Substitutions in an antibody Fv against an EexN family lipoprotein

The target was an EexN family lipoprotein from Enterobacterales: MTLNTRAVVSPLLILSLLALGGCEEKKTEQWYMAHHDELIQDYADCLQTQTFSSERCIPVVNAAKRSKHEPDVAAGIKHVKMEYLQRKTQPENPTS

The starting binder was this antibody Fv: VH: QVQLQESGPGLVKPSQTLSLTCSFSGFTRKSDLIRYGWIRQPSGKGLEWLAYISWDDDKDYNPSLKSRLTISKDTSKNQVSLKITSVTAADTAVYFCARAELGFIPYWGQGTLVTVSS VL: DIQMTQSTSSLSASVGDRVTITCRASQRISDDLAWYQQKPGKAVKLLIYYASILYSGVPSRFSGSGSGTDYTLTISSLQQEDFATYFCQQASSDPTTFGQGTKLEIK

The predicted pose of the binder on its target:
């Protein structure tokens, strides 16, 4: 009896599937220019956390700049900025 | 809550360097979205933006004046400074410190007059 | 550079009047426009941003309108404290630029 064959999936195949299944592609500037809802959403997050210069947010800011002529991006970014400035008038109100 | 106060020489002679300082009360926040800077107004004229500086020392100058302008900050003192070299009578103005957010300016100082005269 | 023009340099009105102040951009600015109030010896005050949005704490008698190149600031019922100079600002293109100002004189 020679039972040397493994009927299980190889470690390399498992690692490849995990890498593909667990790998979320980094969202690039180019990607955001094609995905405006995500652009606006992530722009709002970057603005709220005040992290525009971070590695994660640089492509968001650049894509927003390059897409500013598009009506949906223009309206969405304007809305996000208006809300930020309205809330910002009281960000450090220590008494209430 | 945010307050800005300008300090300047009042009178400067032509060809000298004009130095201005702005003191901020209530803080320095580490934010990429906030710019501190300077705007001036010659008598009976409109406002002219001069320069901005951010917390991370990103600087931006009015292109028409860039060769004569230097903006800097001292975060330990909550101060932003502007130098204008080789001044002439055209540099006579009220100088305002400003804190901009997203391109608009909710916070201004009260202004300081600088006169360039012999 | 985008030039901002306020064609009226001075305007006289009485308490209770409705006042409009106009501002024209040399090219379209996509509503990236603000209005400011300036009083002698006082810090400049932001009134309106994005052409029509009232800044927090500003009285509701102030409003902004317009689009493209033509914008207006309206004071619906003028009060004594509204004596000031009013400036528009474009924030659409660098460098940011301002109108020459309109001085509102109250009788």
């Amino acid at each position: 009896m020679t039972l040397n064959t493994r009927a299980v999936v190889s470690p390399l195949l498992i690692l490849s599937l995990l890498a593909l299944g667990g790998c979320e592609e980094k969202k690039t500037e180019q990607w955001y220019m094609a995905h405006h809802d995500e652009l606006i959403q992530d722009y709002a997050d970057c603005l709220q956390t005040q992290t525009f210069s971070s590695e994660r947010c640089i492509p968001v800011v650049n894509a927003a700049k390059r897409s500013k002529h598009e009506p949906d991006v223009a309206a969405g970014i304007k809305h996000v900025k208006m809300e930020y400035l309205q809330r910002k008038t009281q960000p450090e109100n220590p008494t209430s | 809550q945010v307050q800005l106060q300008e300090s300047g020489p009042g009178l400067v002679k032509p060809s000298q360097t004009l130095s201005l300082t702005c003191s901020f009360s209530g803080f320095t926040r580490k934010s990429d979205l906030i710019r501190y800077g300077w705007i001036r107004q010659p008598s009976g004229k409109g406002l002219e933006w001069l320069a901005y500086i951010s917390w991370d020392d990103d600087k931006d100058y009015n292109p028409s004046l860039k060769s004569r302008l230097t903006i800097s900050k001292d975060t330990s003192k909550n101060q932003v400074s502007l130098k204008i070299t080789s001044v002439t009578a055209a540099d006579t103005a009220v100088y305002f410190c400003a804190r901009a957010e997203l391109g608009f300016i909710p916070y201004w100082g009260q202004g300081t007059l600088v006169t360039v005269s012999s | 550079d985008i030039q901002m023009t306020q064609s009226t340099s001075s305007l006289s009105a009485s308490v209770g009047d409705r006042v409009t102040i106009t501002c024209r951009a040399s090219q379209r600015i996509s509503d990236d426009l603000a209005w400011y109030q300036q009083k002698p010896g006082k810090a400049v005050k932001l009134l309106i941003y994005y052409a029509s949005i009232l800044y927090s704490g500003v009285p509701s008698r102030f409003s902004g309108s317009g689009s493209g190149t033509d914008y207006t600031l309206t004071i619906s019922s003028l009060q004594q404290e509204d004596f000031a100079t009013y400036f528009c600002q474009q924030a659409s293109s660098d460098p940011t630029t301002f109108g020459q100002g309109t001085k509102l004189e109250i009788k």

The site had two main parts. A target loop around Gln50 to Ser53 met heavy CDR1, while a helical stretch from Lys78 to Thr89 lay against heavy CDR3 and the light chain. All structures and binding outcomes here were computed, not measured. Numbering runs sequentially along each chain, and each step was compared with the parent sequence, the best design up to that point.

Step 1. We begin with heavy Asp32Trp. The aspartate had hydrogen-bonded to the backbone of target Phe52 and Ser53, and to the Ser53 side chain. The variant scored below the parent sequence and was dropped. It could not be placed reliably, but tryptophan probably could not replace a small hydrogen-bond acceptor against this loop.

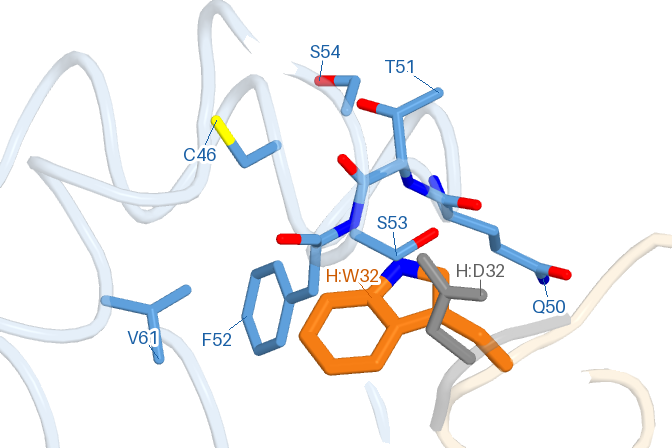
Heavy Asp32Trp laid onto the parent's pose, with the old side chain gray, the new one orange, and target residues including Phe52 and Ser53 blue. Here and below, any dashes link polar atoms that lie close in one sampled model; only those that persist from model to model count as bonds in the text.

Step 2. Heavy Lys59Thr came together with heavy Glu101Leu. The lysine had no consistent target contact, and the glutamate rested against target Leu85. Predicted binding was essentially unchanged, so the parent sequence stayed. With no dependable pose, the contacts offered no explanation.

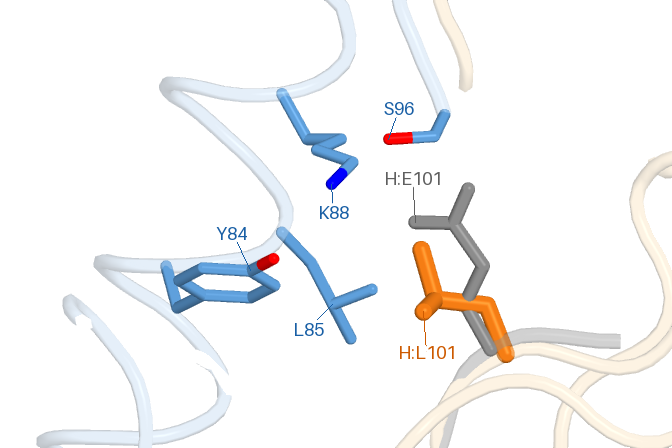
Heavy Glu101Leu beside target Tyr84, Leu85 and Lys88.

Step 3. Heavy Ser31Asn replaced a CDR1 serine that touched and hydrogen-bonded to target Gln50. This substitution was expected to enhance affinity greatly, and it was carried forward. Asparagine still touched Gln50, though without the hydrogen bond. Meanwhile heavy Asp32 gained a backbone-to-backbone hydrogen bond with target Gln50 and contact with Thr51, and heavy Asp56 bonded to target Ser53. The benefit may have come from better seating of the surrounding loops.

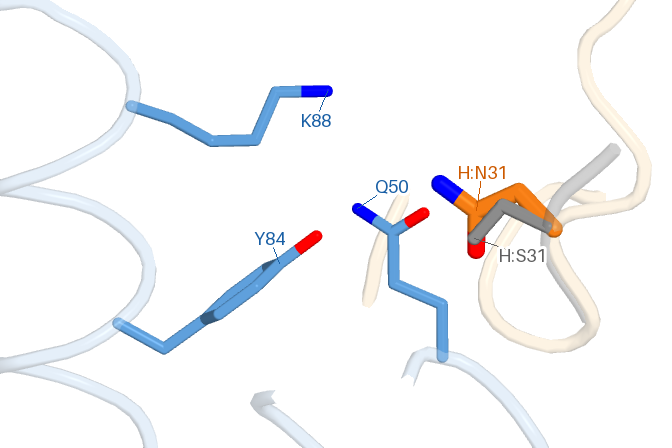
Heavy Ser31Asn with target Gln50, Tyr84 and Lys88.

Step 4. Next came heavy Lys30Thr with heavy Glu101Asp. The lysine only grazed target Gln50. The glutamate now lay against target Tyr84, Leu85 and Lys88, with a hydrogen bond to the tyrosine and a salt bridge to Lys88. The pair scored far below the parent sequence. No trustworthy pose emerged. Aspartate may have been too short to reach those partners, although the threonine could also have contributed.

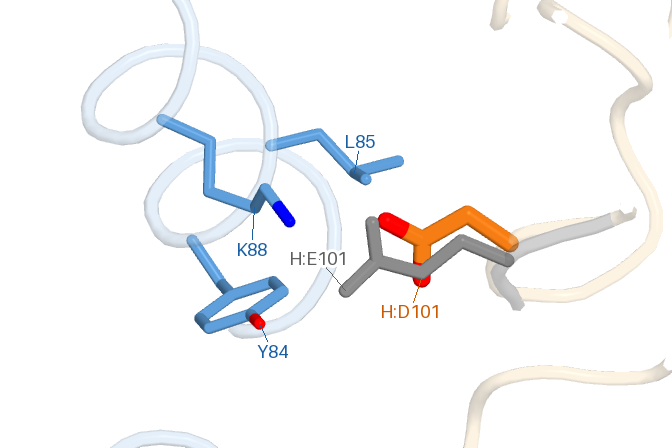
Heavy Glu101Asp laid onto the parent's pose, near target Tyr84, Leu85 and Lys88.

Step 5. Heavy Arg29Glu was paired with light Tyr49Asp. The arginine had no lasting contact, while the framework tyrosine leaned on target Leu85. Together they were expected to reduce affinity sharply. The binding geometry was uncertain. Placing a charge against leucine was a plausible cost, but neither substitution was tested alone.

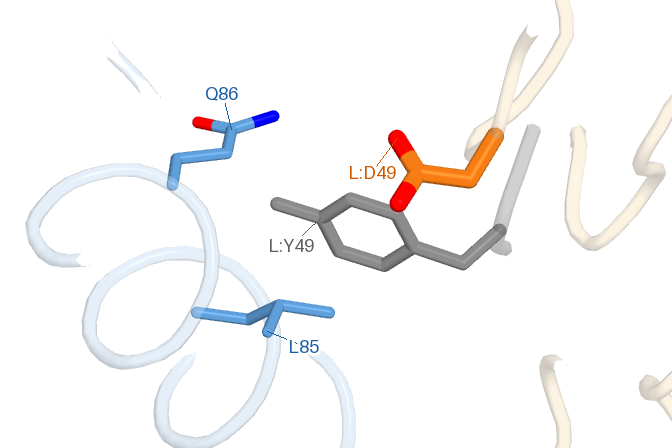
Light Tyr49Asp beside target Leu85 and Gln86.

Step 6. Heavy Asp32His and heavy Glu101Phe exchanged two acidic residues for rings. The aspartate had held the target loop from Gln50 to Ser53, and the glutamate had engaged target Tyr84, Leu85 and Lys88. This variant fell far below the parent sequence. It had no reliable pose, and losing either carboxylate's polar bonds could have been responsible.

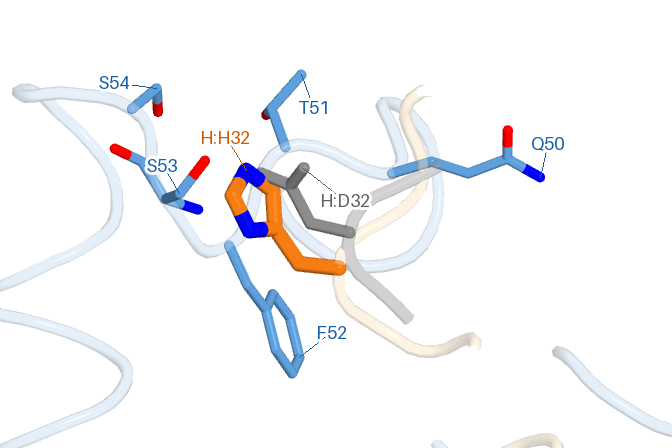
Heavy Asp32His laid onto the parent's pose, along target Gln50 to Ser54.

Step 7. Heavy Asp32Val changed only the aspartate bonded to that target loop. Predicted affinity dropped steeply. Although the complex could not be modelled with confidence, the result suggested that bulk was not the whole issue here: valine is compact, but its side chain cannot accept hydrogen bonds.

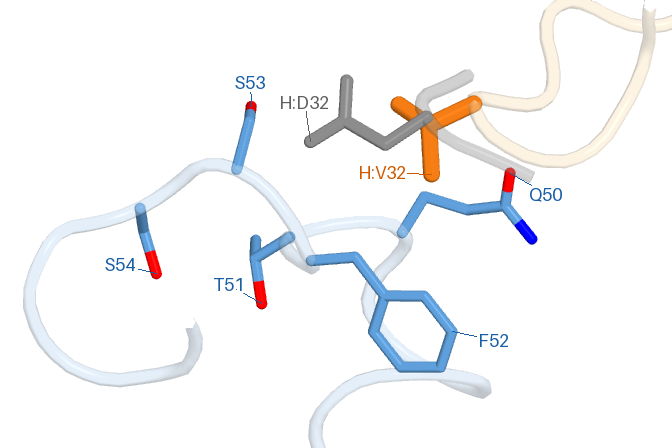
Heavy Asp32Val with target Gln50 to Ser54.

Step 8. Over in light CDR1, Asp31Asn neutralized a residue that formed a salt bridge with target Lys78. It scored far below the parent sequence. Its placement remained unresolved. Because asparagine nearly preserves the shape of aspartate, the likely cost was losing the salt bridge with nothing to compensate.

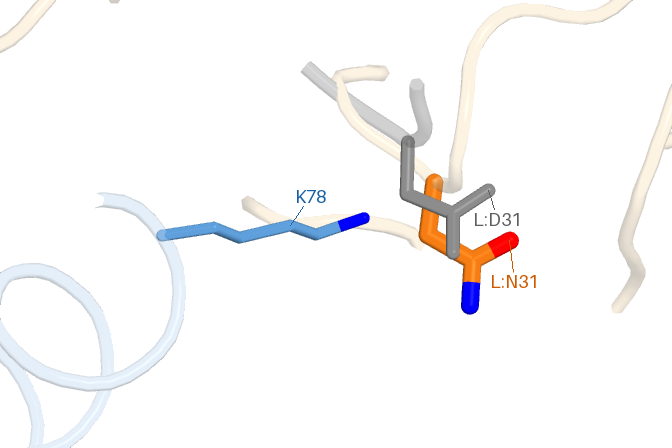
Light Asp31Asn beside target Lys78.

Step 9. Heavy Asp56Asn made the same exchange in CDR2, where the aspartate hydrogen-bonded to target Ser53. The variant scored above the parent sequence and replaced it. Asparagine only brushed Ser53, while elsewhere heavy Arg99 no longer sat close to the like-charged target Lys88. Reduced repulsion may have helped, but the local contacts did not explain the gain.

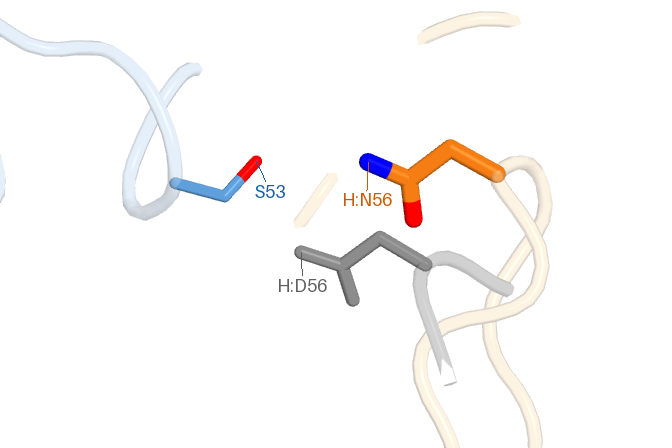
Heavy Asp56Asn beside target Ser53.

Step 10. Heavy Leu33Gln altered a CDR1 leucine nestled among target Leu47, Gln50, Phe52 and Tyr84. It was expected to reduce affinity greatly. Glutamine retained only Phe52, the binder shifted, and heavy Asp32 lost its hold on target Gln50 and Thr51. New hydrogen bonds, from heavy Asn31 to target Tyr84 and light Tyr49 to the target Met82 backbone, apparently could not make up for a poorly filled hydrophobic patch.

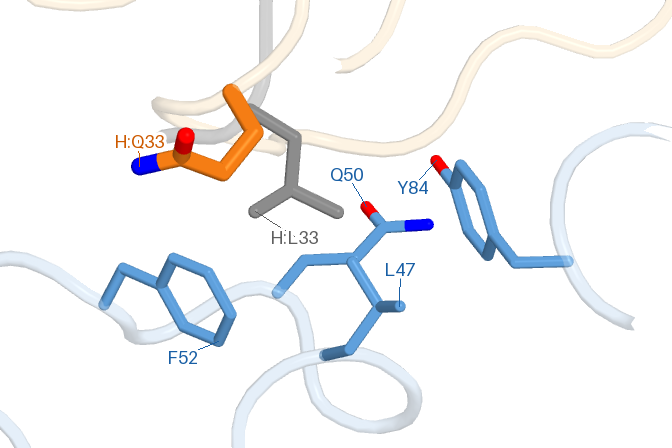
Heavy Leu33Gln among target Leu47, Gln50, Phe52 and Tyr84.

Step 11. Heavy Leu33Val shortened the leucine in that patch, and light Tyr49Phe removed the hydroxyl from the ring touching target Leu85. The combination scored far below the parent sequence. Valine kept the leucine's partners, and phenylalanine added target Met82 and Gln86. Yet the binder shifted, and heavy Asp32 again let go of target Gln50 and Thr51. Leucine's length may have helped position its neighbor, though the light-chain substitution could equally have caused the shift.

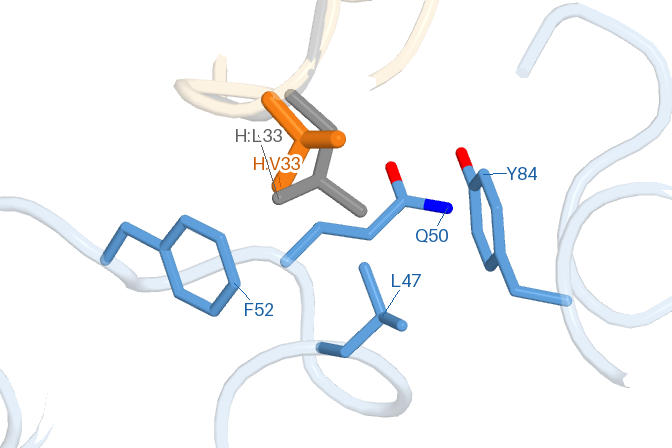
Heavy Leu33Val among target Leu47, Gln50, Phe52 and Tyr84.

Step 12. Heavy Leu33Gln returned to the same patch, now with heavy Phe104Leu, at a CDR3 position that only skimmed target Leu85. A large loss of affinity was predicted. Glutamine again kept only target Phe52, the new leucine remained marginal, and heavy Asp32 lost its backbone bond to target Gln50. Judging from step 10, the glutamine was probably enough to account for this.

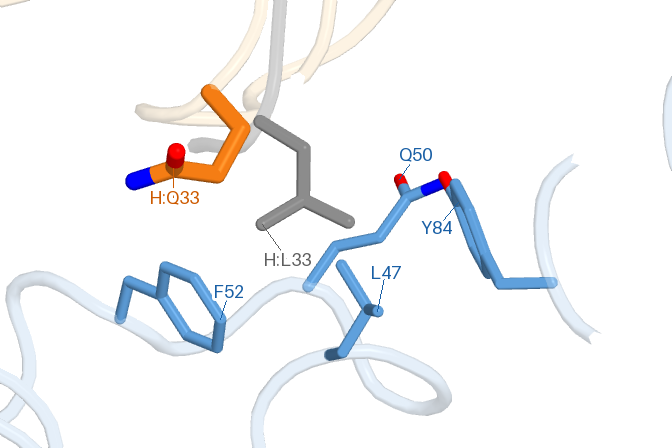
Heavy Leu33Gln with target Leu47, Gln50, Phe52 and Tyr84.

Step 13. Heavy Asp32Phe put an aromatic ring where aspartate had hydrogen-bonded to target Gln50, Phe52 and Ser53. It came in far below the parent sequence. No convincing pose was found. Like the other replacements here, phenylalanine presumably could not reproduce the carboxylate's fit to the loop.

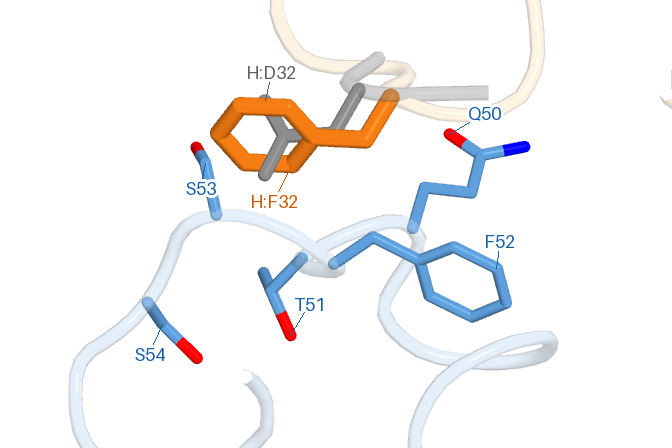
Heavy Asp32Phe laid onto the parent's pose, along target Gln50 to Ser54.

Step 14. Heavy Asn31His replaced an asparagine that, in the current parent sequence, both touched and hydrogen-bonded to target Gln50. The substitution was expected to reduce affinity substantially. Histidine kept the contact without the bond, and the hydrogen bonds from heavy Asp32 to target Gln50 and heavy Glu101 to target Tyr84 disappeared. The larger ring may have unsettled neighbors that asparagine had positioned better than serine.

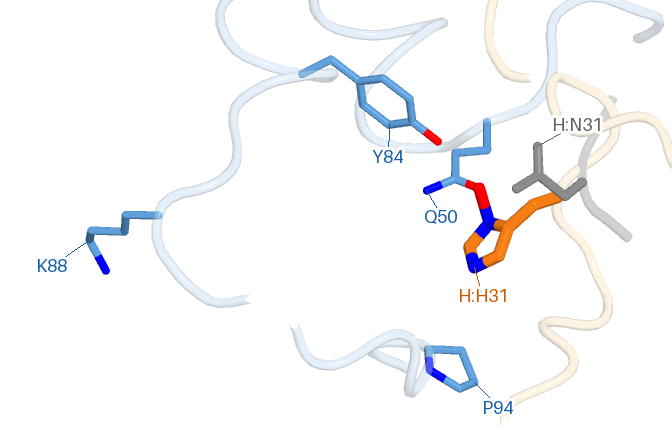
Heavy Asn31His with target Gln50, Tyr84 and Lys88.

Step 15. Heavy Pro106Phe was combined with light Ser92Tyr, one in each CDR3. The proline had no regular target contact, while the serine hydrogen-bonded to target Lys68 through its backbone and side chain. The pair scored above the parent sequence, and both were kept. Heavy Phe106 and Phe104 now pressed against target Leu85, and heavy Asn56 bonded to target Ser53. The tyrosine retained the backbone bond, lay against target Lys68 and also bonded to its backbone. Added aromatic packing probably helped, but the two contributions could not be separated.

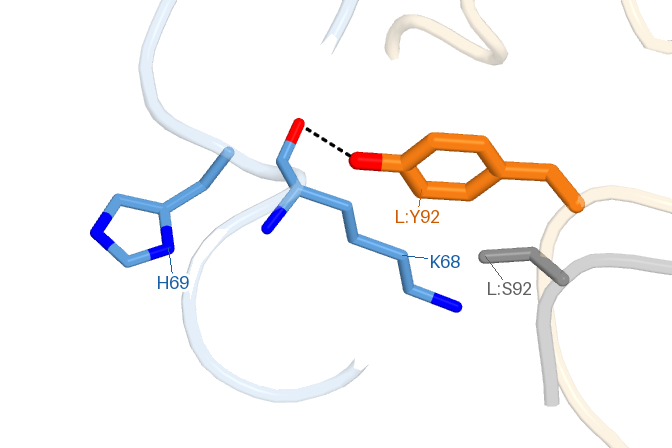
Light Ser92Tyr beside target Lys68 and His69.

Step 16. Light Ser30Trp came with light Asp31Arg. The serine had faint contact with target Ala74 and Lys78, and the aspartate formed the Lys78 salt bridge. The variant scored about level with the parent sequence, which was retained. Tryptophan reached target Lys68 and His69, arginine put a positive charge against Lys78, and the heavy chain lost hydrogen bonds to the target Ser53 side chain. New packing may have offset those costs.

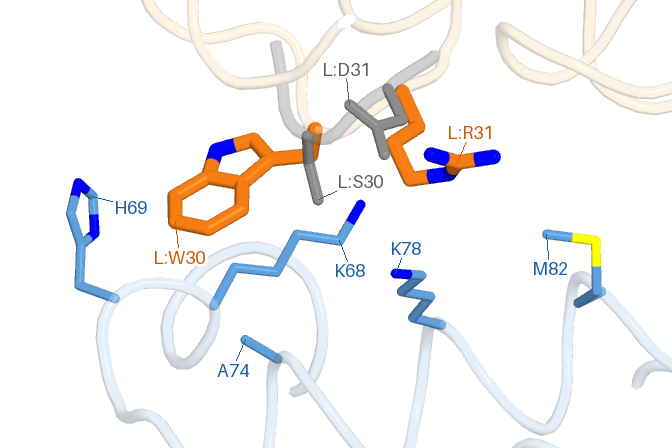
Light Ser30Trp and Asp31Arg, with the old binder laid onto the new pose, near target Lys68, His69, Ala74 and Lys78.

The best design overall came from step 15 and carried heavy Ser31Asn, Asp56Asn and Pro106Phe with light Ser92Tyr. It scored far above the start, and its interface was modelled with confidence.

Its sequence was: VH: QVQLQESGPGLVKPSQTLSLTCSFSGFTRKNDLIRYGWIRQPSGKGLEWLAYISWNDDKDYNPSLKSRLTISKDTSKNQVSLKITSVTAADTAVYFCARAELGFIFYWGQGTLVTVSS VL: DIQMTQSTSSLSASVGDRVTITCRASQRISDDLAWYQQKPGKAVKLLIYYASILYSGVPSRFSGSGSGTDYTLTISSLQQEDFATYFCQQAYSDPTTFGQGTKLEIK

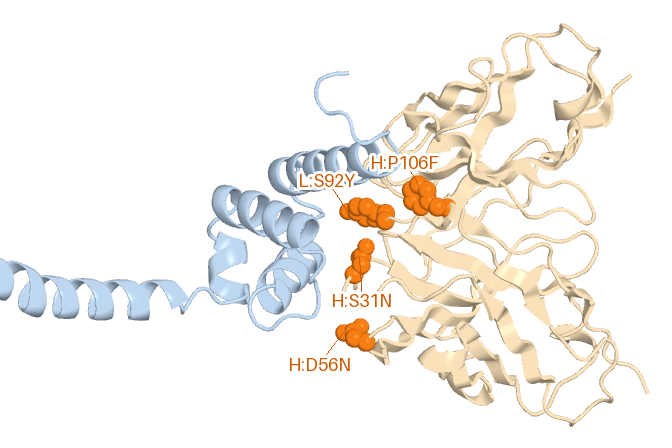
The whole final complex, with the target pale blue, the binder pale orange and the side chains that differ from the start as orange spheres.

So what did this target want from a binder? At its Gln50 to Ser53 loop, the predictions favored asparagine at heavy 31, a hydrogen-bonding aspartate at heavy 32, and leucine at heavy 33 to fill the adjoining hydrophobic patch. They also preferred neutral asparagine to aspartate at heavy 56.

Along the helix, the favored design surrounded target Leu85 with heavy Leu102, Phe104 and Phe106 and light Tyr49 and Tyr50, although none was tested alone. Acidic residues met the flanking lysines, light Asp31 at target Lys78 and heavy Glu101 at target Lys88. The case for the glutamate was less certain, since it changed only in pairs and its replacement was tolerated in the starting design. Light Tyr92, against target Lys68, was favored jointly with heavy Phe106.

The predictions argued against rings or valine at heavy 32, histidine at heavy 31, glutamine at heavy 33, and removing the charge at light 31 without compensation. More tentatively, they disfavored shortening heavy 33 or 101, or placing an acid at light 49 beside target Leu85.